A binder for this site on the endonuclease NucS from Actinomycetota faces a mixed chemical problem: an exposed strand edge offers backbone hydrogen bonds, while nonpolar side chains lie interspersed with charged ones. The starting design is a 90-residue minibinder. All structures and effects on binding described here are computed predictions, not measurements.

Target sequence: MWVVTNKSGEQLRITVEEIEHDSSHELGVDPGLVKDGVEAHLQALLAEHVQLLGEGYTLIRREYMTAIGPVDLLCRDERGGCVAVEIKRRGEIDGVEQLTRYLELLNRDSVLAPVKGVFAAQQIKPQARTLATDRGIRCLTLDYDKMRGMDNDEYRLF

Starting binder sequence: ERILKLKIEWIKNDTTYTLINDPLVLTEKNAKLIMSASYDGKYSFLYEIPLEFIGSDGKKYKGILQLLFQYKDGKWEPLDFNFKDEIKEI

Folding the sequences together gives this model.
Amino acid sequence: MWVVTNKSGEQLRITVEEIEHDSSHELGVDPGLVKDGVEAHLQALLAEHVQLLGEGYTLIRREYMTAIGPVDLLCRDERGGCVAVEIKRRGEIDGVEQLTRYLELLNRDSVLAPVKGVFAAQQIKPQARTLATDRGIRCLTLDYDKMRGMDNDEYRLF
Amino acid sequence: ERILKLKIEWIKNDTTYTLINDPLVLTEKNAKLIMSASYDGKYSFLYEIPLEFIGSDGKKYKGILQLLFQYKDGKWEPLDFNFKDEIKEI
Repeated sequence: MWVVTNKSGEQLRITVEEIEHDSSHELGVDPGLVKDGVEAHLQALLAEHVQLLGEGYTLIRREYMTAIGPVDLLCRDERGGCVAVEIKRRGEIDGVEQLTRYLELLNRDSVLAPVKGVFAAQQIKPQARTLATDRGIRCLTLDYDKMRGMDNDEYRLF
Repeated sequence: ERILKLKIEWIKNDTTYTLINDPLVLTEKNAKLIMSASYDGKYSFLYEIPLEFIGSDGKKYKGILQLLFQYKDGKWEPLDFNFKDEIKEI
């Protein structure tokens, strides 16, 4: 049995009654993932479901304004620390550089600091991932194409 | 492929809601994958599932359950849930 409590203190209790596992490999199934690659749509979905970024995450604000423009999301992690999130369709070096500049500005604010970074993209290029990691920026992949291309029952709930 | 049958109980304040069509049989048609995310060896999946409930008040309701699951180290665990909109009395 699973028990989950949401932010409102409501509880969902789930009892699993039957699981069958077919030994035949299931060919890739096109799940009902969001097909719209528009960054604003990705930002809206993440803002609505911020725990996709991590358990215990909460949203402070979408489009948090800085001197050089708005950060896509400003959140708090499970320990209450601030997290700035940059969201891209294609996770390239320039997106990591943009998030780096936001982090530099946000970390000058003693009310917010220390601010950590999350770089979220549908596909993160290897050089962008390396750059983010070297700067202590956490990478999060929103790319359902990786899940679709995986012929592995392990990553399927059903 | 897996066939997953779920009994679901939702508890809000002093009201308990249970499924009208119990148990729920999860299929790709009735559980839509909205978004997934992966990080640090964790794989999270957000599903939308239209459901019909009967409350402990004897009234019937419908809503869209948003259920966030995570897979890590060979195990599935629900992390969060919400209803997309307010539930509606039928």

Every edit is in the binder, and each mutant is compared with the parent sequence, the best design up to that point.

## Mutant 1: Ile3Thr

Ile3, in the binder's first strand, lies against target Glu20 and pairs with its backbone. The prediction for Ile3Thr is that binding holds steady. Threonine only grazes target Glu18 and Ile19, so the original contact seems dispensable. The parent sequence stays.

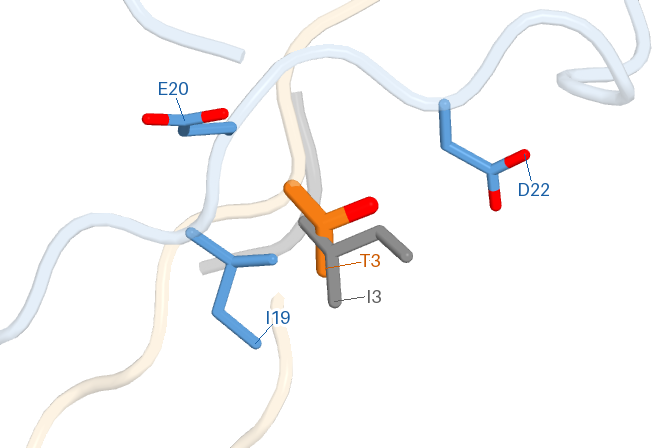
Ile3Thr near target Ile19, Glu20 and Asp22, with the old side chain gray, the new one orange and target residues blue. These views use one predicted model apiece and draw its polar contacts as dashes; the text follows the consensus of the predictions, so the two can differ.

## Mutant 2: Pro78Met

Pro78, in the seventh strand, rests on target Trp2 and Val4. Upon Pro78Met, the complex is predicted to form about as readily. Methionine keeps these neighbours and reaches target Ile14, suggesting spare room but little reward for filling it. Proline is retained.

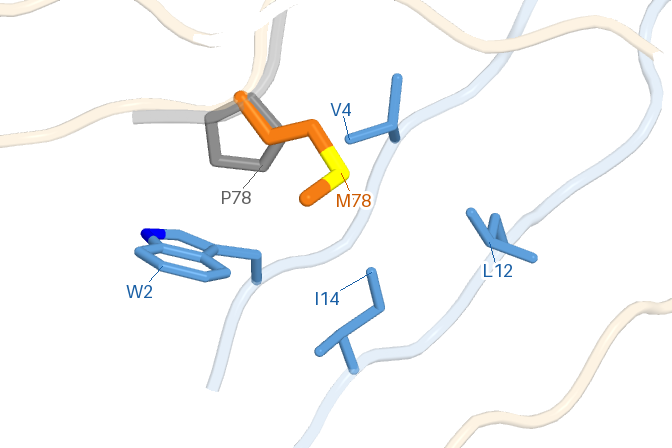
Pro78Met beside target Trp2, Val4, Leu12 and Ile14.

## Mutant 3: Phe81Asp

Phe81, in the same strand, sits among target Val4, Asn6, Glu10, Gln11 and Leu12, its backbone hydrogen-bonded to Asn6. The Phe81Asp mutant is expected to bind less avidly than the parent sequence. Aspartate merely brushes target Trp2 and Val4; a small, charged group probably cannot replace the ring's nonpolar surface. The edit is dropped.

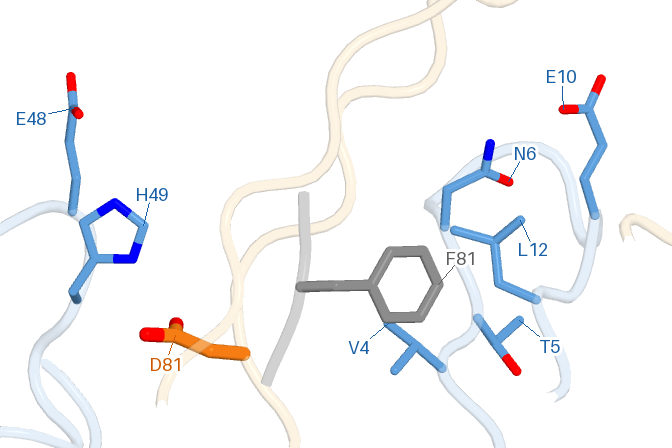
Phe81Asp with target Val4, Asn6, Glu10 and Leu12.

## Mutant 4: Arg2Tyr

Arg2, in the first strand, touches target Ile19 and Phe158 and hydrogen-bonds to the backbone of target Arg156. The modelled grip of the Arg2Tyr variant loosens sharply. No reliable pose emerges, so contacts cannot explain the loss, although the bulky phenol may fit poorly. Arginine stays.

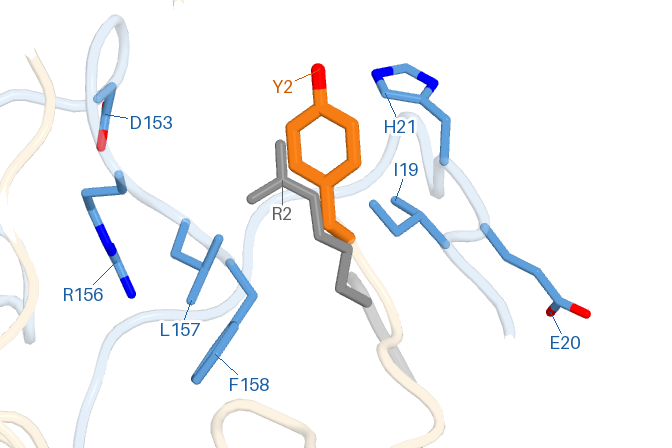
Arg2Tyr near target Ile19, Arg156, Leu157 and Phe158.

## Mutant 5: Trp10Glu

Trp10, further along that strand, covers target Glu10 and Leu12 and hydrogen-bonds to the former. For Trp10Glu, predicted binding deteriorates severely. The new glutamate scarcely reaches target Gln11 and Leu12. It likely suffers both from losing the indole's surface and from bringing negative charge near target Glu10. The parent sequence stands.

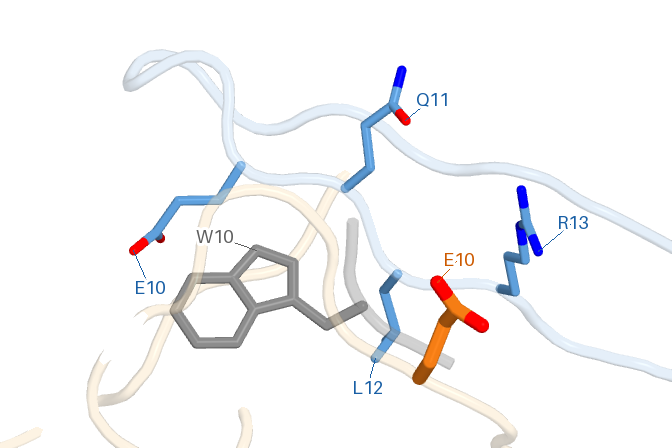
Trp10Glu opposite target Glu10, Gln11, Leu12 and Arg13.

## Mutant 6: Leu26Val, Tyr39Asp, Leu68Pro

These residues lie in separate strands: Leu26 meets target Phe158, Tyr39 meets target Leu53 and Leu140, and Leu68 meets target Gln51 and Leu52. With these edits, the complex is predicted to form less readily. The pose shifts: Val26 keeps its partner, Asp39 forms a salt bridge with target Arg138, and Pro68 has no lasting contact. Lost nonpolar surface or a proline-distorted strand could be responsible. None is kept.

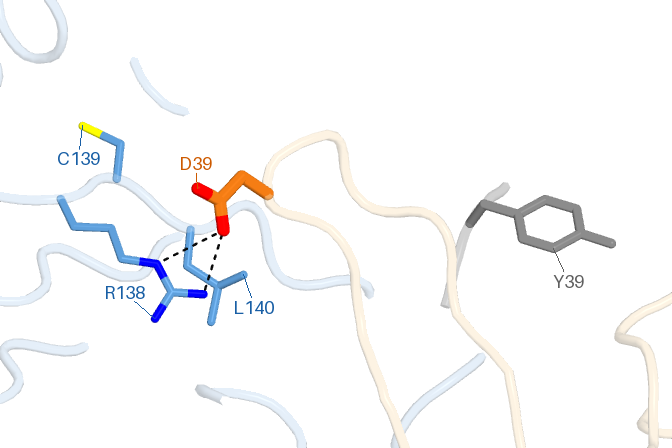
Tyr39Asp near target Arg138, Cys139 and Leu140, with the old binder overlaid on the new pose.

## Mutant 7: Glu1Ser, Glu28Arg, Phe45Glu

Glu1 pairs with the backbone of target Asp22 but sits near the like charges of that residue and target Glu26. Loop residue Glu28 also neighbours target Glu26, and strand residue Phe45 touches target Met147. This mutant is expected to bind more avidly and becomes the parent sequence.

Ser1 keeps the pairing and adds contacts with target Asp153 and Phe158. Arg28 lies against target Arg156, despite their like charges, and hydrogen-bonds to the backbone of target Phe158. Glu45 touches target Arg156 and bonds to the backbone of target Leu157. Reduced acidic repulsion and a better-held target tail are plausible causes, but no edit is tested alone.

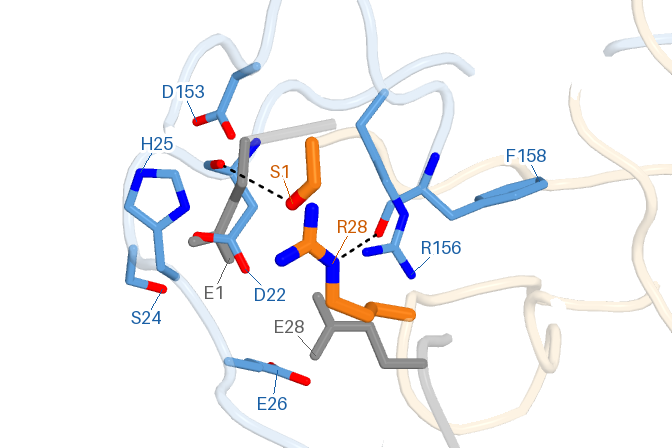
Glu1Ser and Glu28Arg near target Asp22, Glu26, Arg156 and Phe158, with the old binder overlaid on the new pose.

## Mutant 8: Ser1Asp, Lys7Gln, Arg28Leu

Ser1 engages target Asp22, Asp153 and Phe158, Arg28 holds the target's tail, and Lys7 in the first strand forms a salt bridge with target Glu17. This variant's predicted grip loosens greatly. Asp1 gains a salt bridge with target Arg156, Gln7 hydrogen-bonds to target Glu17, and Leu28 touches target His25 and Phe158 without the backbone bond. Together the edits make the binder more negative beside an acidic surface, which may explain the loss. All are discarded.

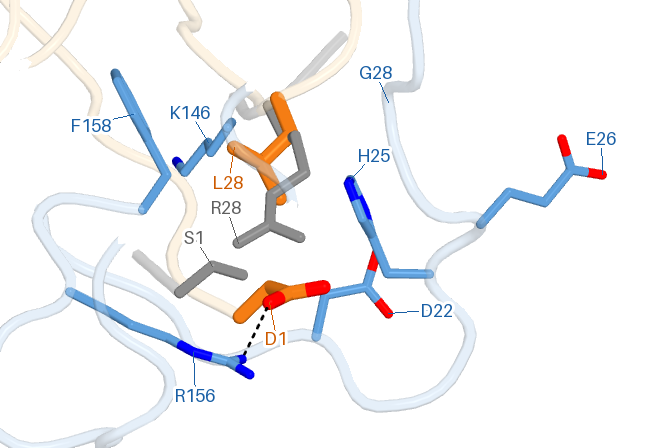
Ser1Asp and Arg28Leu near target Asp22, His25, Arg156 and Phe158.

## Mutant 9: Glu9Lys, Met35Trp, Phe81Asn

Glu9 pairs with the backbone of target Arg13. Met35, in the fourth strand, nestles among target Leu42, Leu45 and Leu142, and Phe81 covers the patch around target Val4 and Leu12. Here computed binding deteriorates drastically. Without a trustworthy pose the cause is uncertain, though losing the Phe81 ring echoes Phe81Asp, and tryptophan may crowd the leucines. The parent sequence stays.

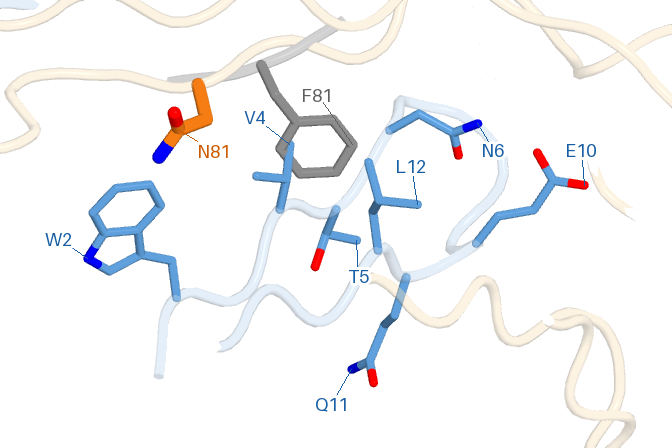
Phe81Asn with target Val4, Asn6, Glu10 and Leu12.

## Mutant 10: Leu33Ile, Ala37Gln, Pro78Ala

In the fourth strand, Leu33 touches target Tyr144, Met147 and Arg156, and Ala37 touches target Leu52 and Leu140. Pro78 rests on target Trp2 and Val4. After these edits, the complex is predicted to form far less readily. The binder moves, Ile33 and Gln37 find no stable partners, and Ala78 retains only target Trp2. Glutamine may be too large and polar for alanine's place, but its effect is not isolated. None is adopted.

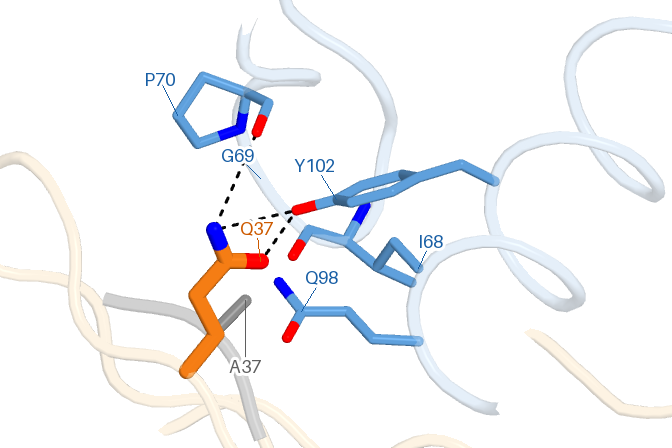
Ala37Gln near target Ile68, Pro70, Gln98 and Tyr102, with the old binder overlaid on the new pose.

## Mutant 11: Phe81Tyr

Phe81 still spans the patch from target Val4 to Leu12. The Phe81Tyr mutant is expected to bind much as the parent sequence does. Tyrosine preserves the ring contacts and hydrogen-bonds to target Asn6 and the backbone of target Glu10, while binder Trp10 loses hold of that glutamate. Set beside the aspartate and asparagine variants, this suggests that the ring is what matters. Phenylalanine is retained.

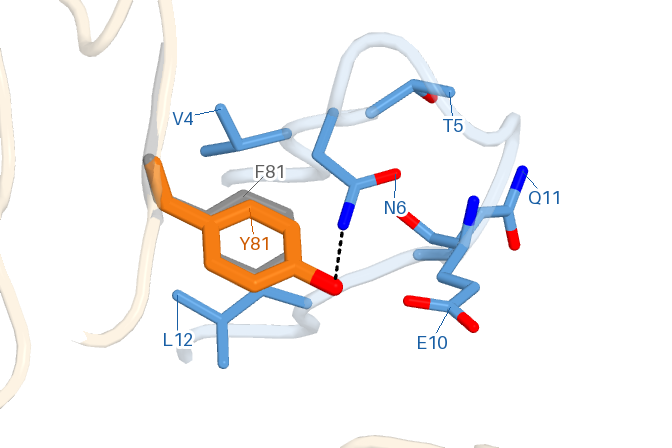
Phe81Tyr among target Val4, Thr5, Asn6, Glu10, Gln11 and Leu12.

## Mutant 12: Tyr39Phe

Tyr39, in the fourth strand, lies against target Leu53, Gly54 and Leu140. The modelled grip of the Tyr39Phe variant tightens. Phenylalanine keeps both leucines and reaches target Val118, Arg138 and Cys139. Without a hydroxyl that prefers water, the ring probably settles more easily into this largely nonpolar patch. This mutant becomes the parent sequence.

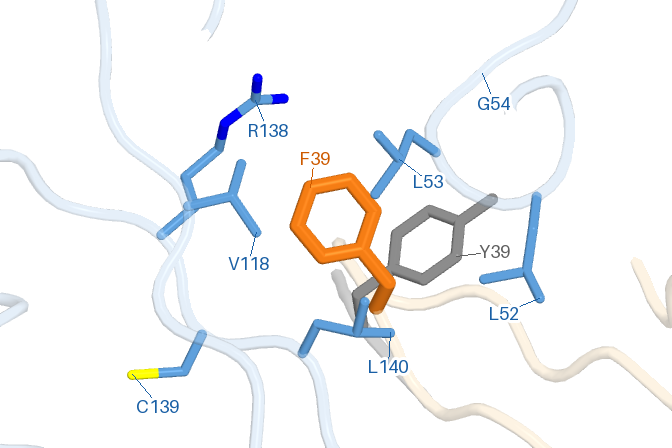
Tyr39Phe among target Leu53, Val118, Arg138, Cys139 and Leu140.

## Mutant 13: Leu4Arg, Glu9Gln, Met35Lys

Leu4, in the first strand, touches target Ile19 and Phe158. Glu9 pairs with and leans on target Arg13, and Met35 contacts target Leu45 and Leu142. For this combination, predicted binding deteriorates steeply. The pose changes, and Gln9 keeps its backbone pairing while Arg4 and Lys35 make no persistent contact. Placing charges against nonpolar patches is the likely cost, though the edits cannot be separated. All are dropped.

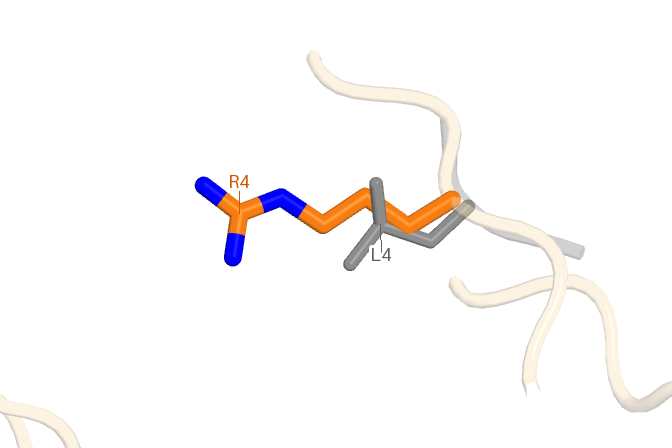
Leu4Arg, with the old binder overlaid on the new pose and no target residue near enough to draw.

## Mutant 14: Met35Leu, Gln66Lys, Glu77Lys

Met35 contacts target Leu45 and Leu142. Gln66, in the sixth strand, hydrogen-bonds to target His49, and Glu77, in the seventh, only skims target Trp2. With these edits, the complex is predicted to form more readily. Leu35 keeps the leucines and adds target Tyr144, while Lys66 and Lys77 form salt bridges with target Glu48 and Glu55, respectively. Nonpolar fit and complementary charge may both contribute. All three enter the parent sequence.

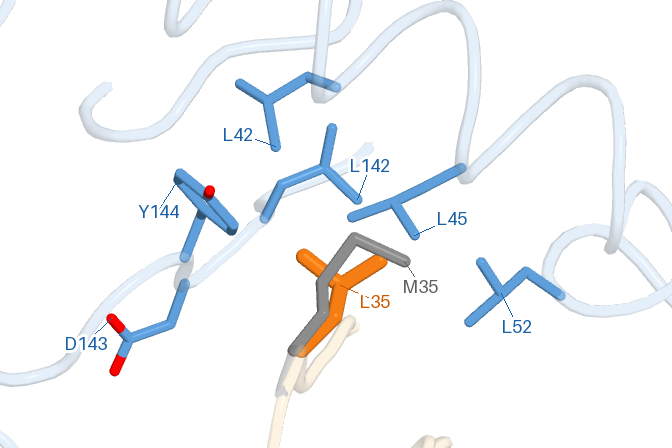
Met35Leu among target Leu42, Leu45, Leu142 and Tyr144.

## Mutant 15: Arg2His

Arg2 now touches target Leu157 and hydrogen-bonds to the target backbone there and at Arg156. The Arg2His mutant is expected to bind about as avidly as the parent sequence. Histidine instead touches and hydrogen-bonds to target His21, perhaps compensating. Arginine therefore seems replaceable here, although tyrosine fared badly in the starting design. The edit is not kept.

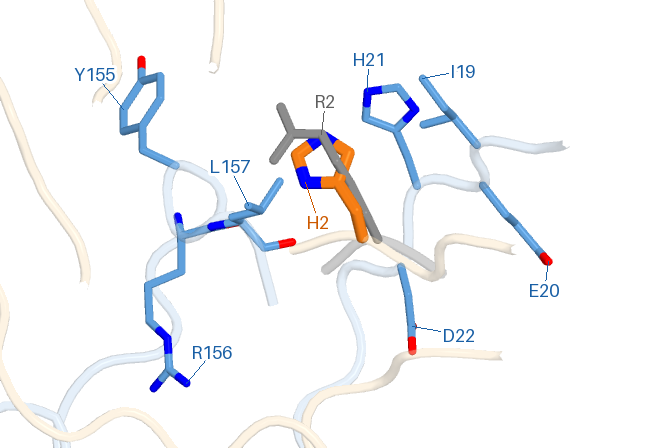
Arg2His near target His21, Arg156 and Leu157.

## Mutant 16: Leu79Asp

Leu79, in the seventh strand, lies against target Gln51 and Glu55, its backbone hydrogen-bonded to Gln51. The predicted grip of the Leu79Asp variant loosens. Aspartate makes only glancing contact with target Val4 and Gln51, probably because it is shorter and repelled by target Glu55. Leucine stays.

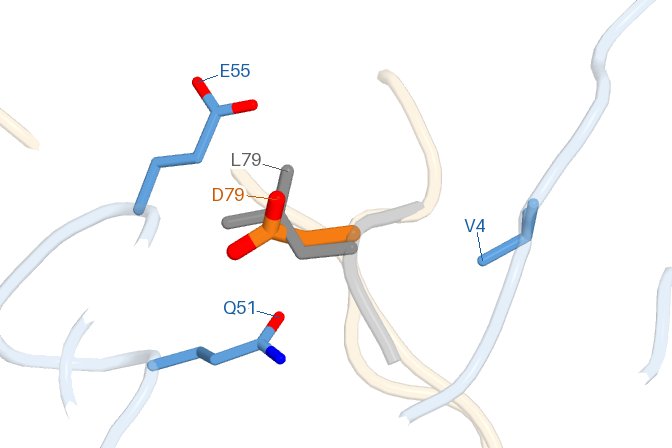
Leu79Asp beside target Val4, Gln51 and Glu55.

## The resulting design

Mutant 14 is the best overall, carrying Glu1Ser, Glu28Arg, Met35Leu, Tyr39Phe, Phe45Glu, Gln66Lys and Glu77Lys. It is predicted to bind far better than the starting design, with a confidently modelled interface.

Final binder sequence: SRILKLKIEWIKNDTTYTLINDPLVLTRKNAKLILSASFDGKYSELYEIPLEFIGSDGKKYKGILKLLFQYKDGKWKPLDFNFKDEIKEI

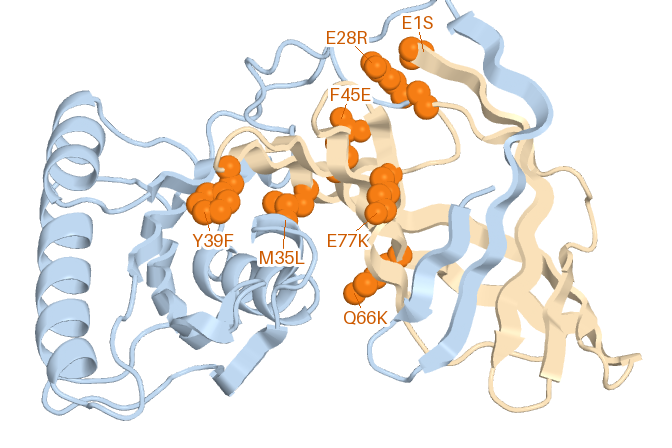
The whole final complex, with the target pale blue, the binder pale orange and side chains changed from the start as orange spheres.

The predictions favor a binder whose first strand pairs along the target from Gln11 to Asp22, and whose fourth pairs with target Thr141 and Asp143. Around this frame, they favor Trp10 against target Glu10, an aromatic ring at binder position 81 over target Val4 and Leu12, Phe39 between target Leu53 and Leu140, and Leu79 against target Gln51.

Evidence from combined edits is less certain. It points to medium-sized nonpolar side chains at binder positions 4 and 35, a small one at 37, Ser1 with Arg28 and Glu45 around the target's tail, and lysines at 66 and 77 facing target Glu48 and Glu55. Binder positions 3 and 78 tolerate threonine and methionine, respectively. The predictions disfavor acidic residues at binder positions 10, 79 and 81, tyrosine at 2 and, more tentatively, charges in the nonpolar patches or proline at 68.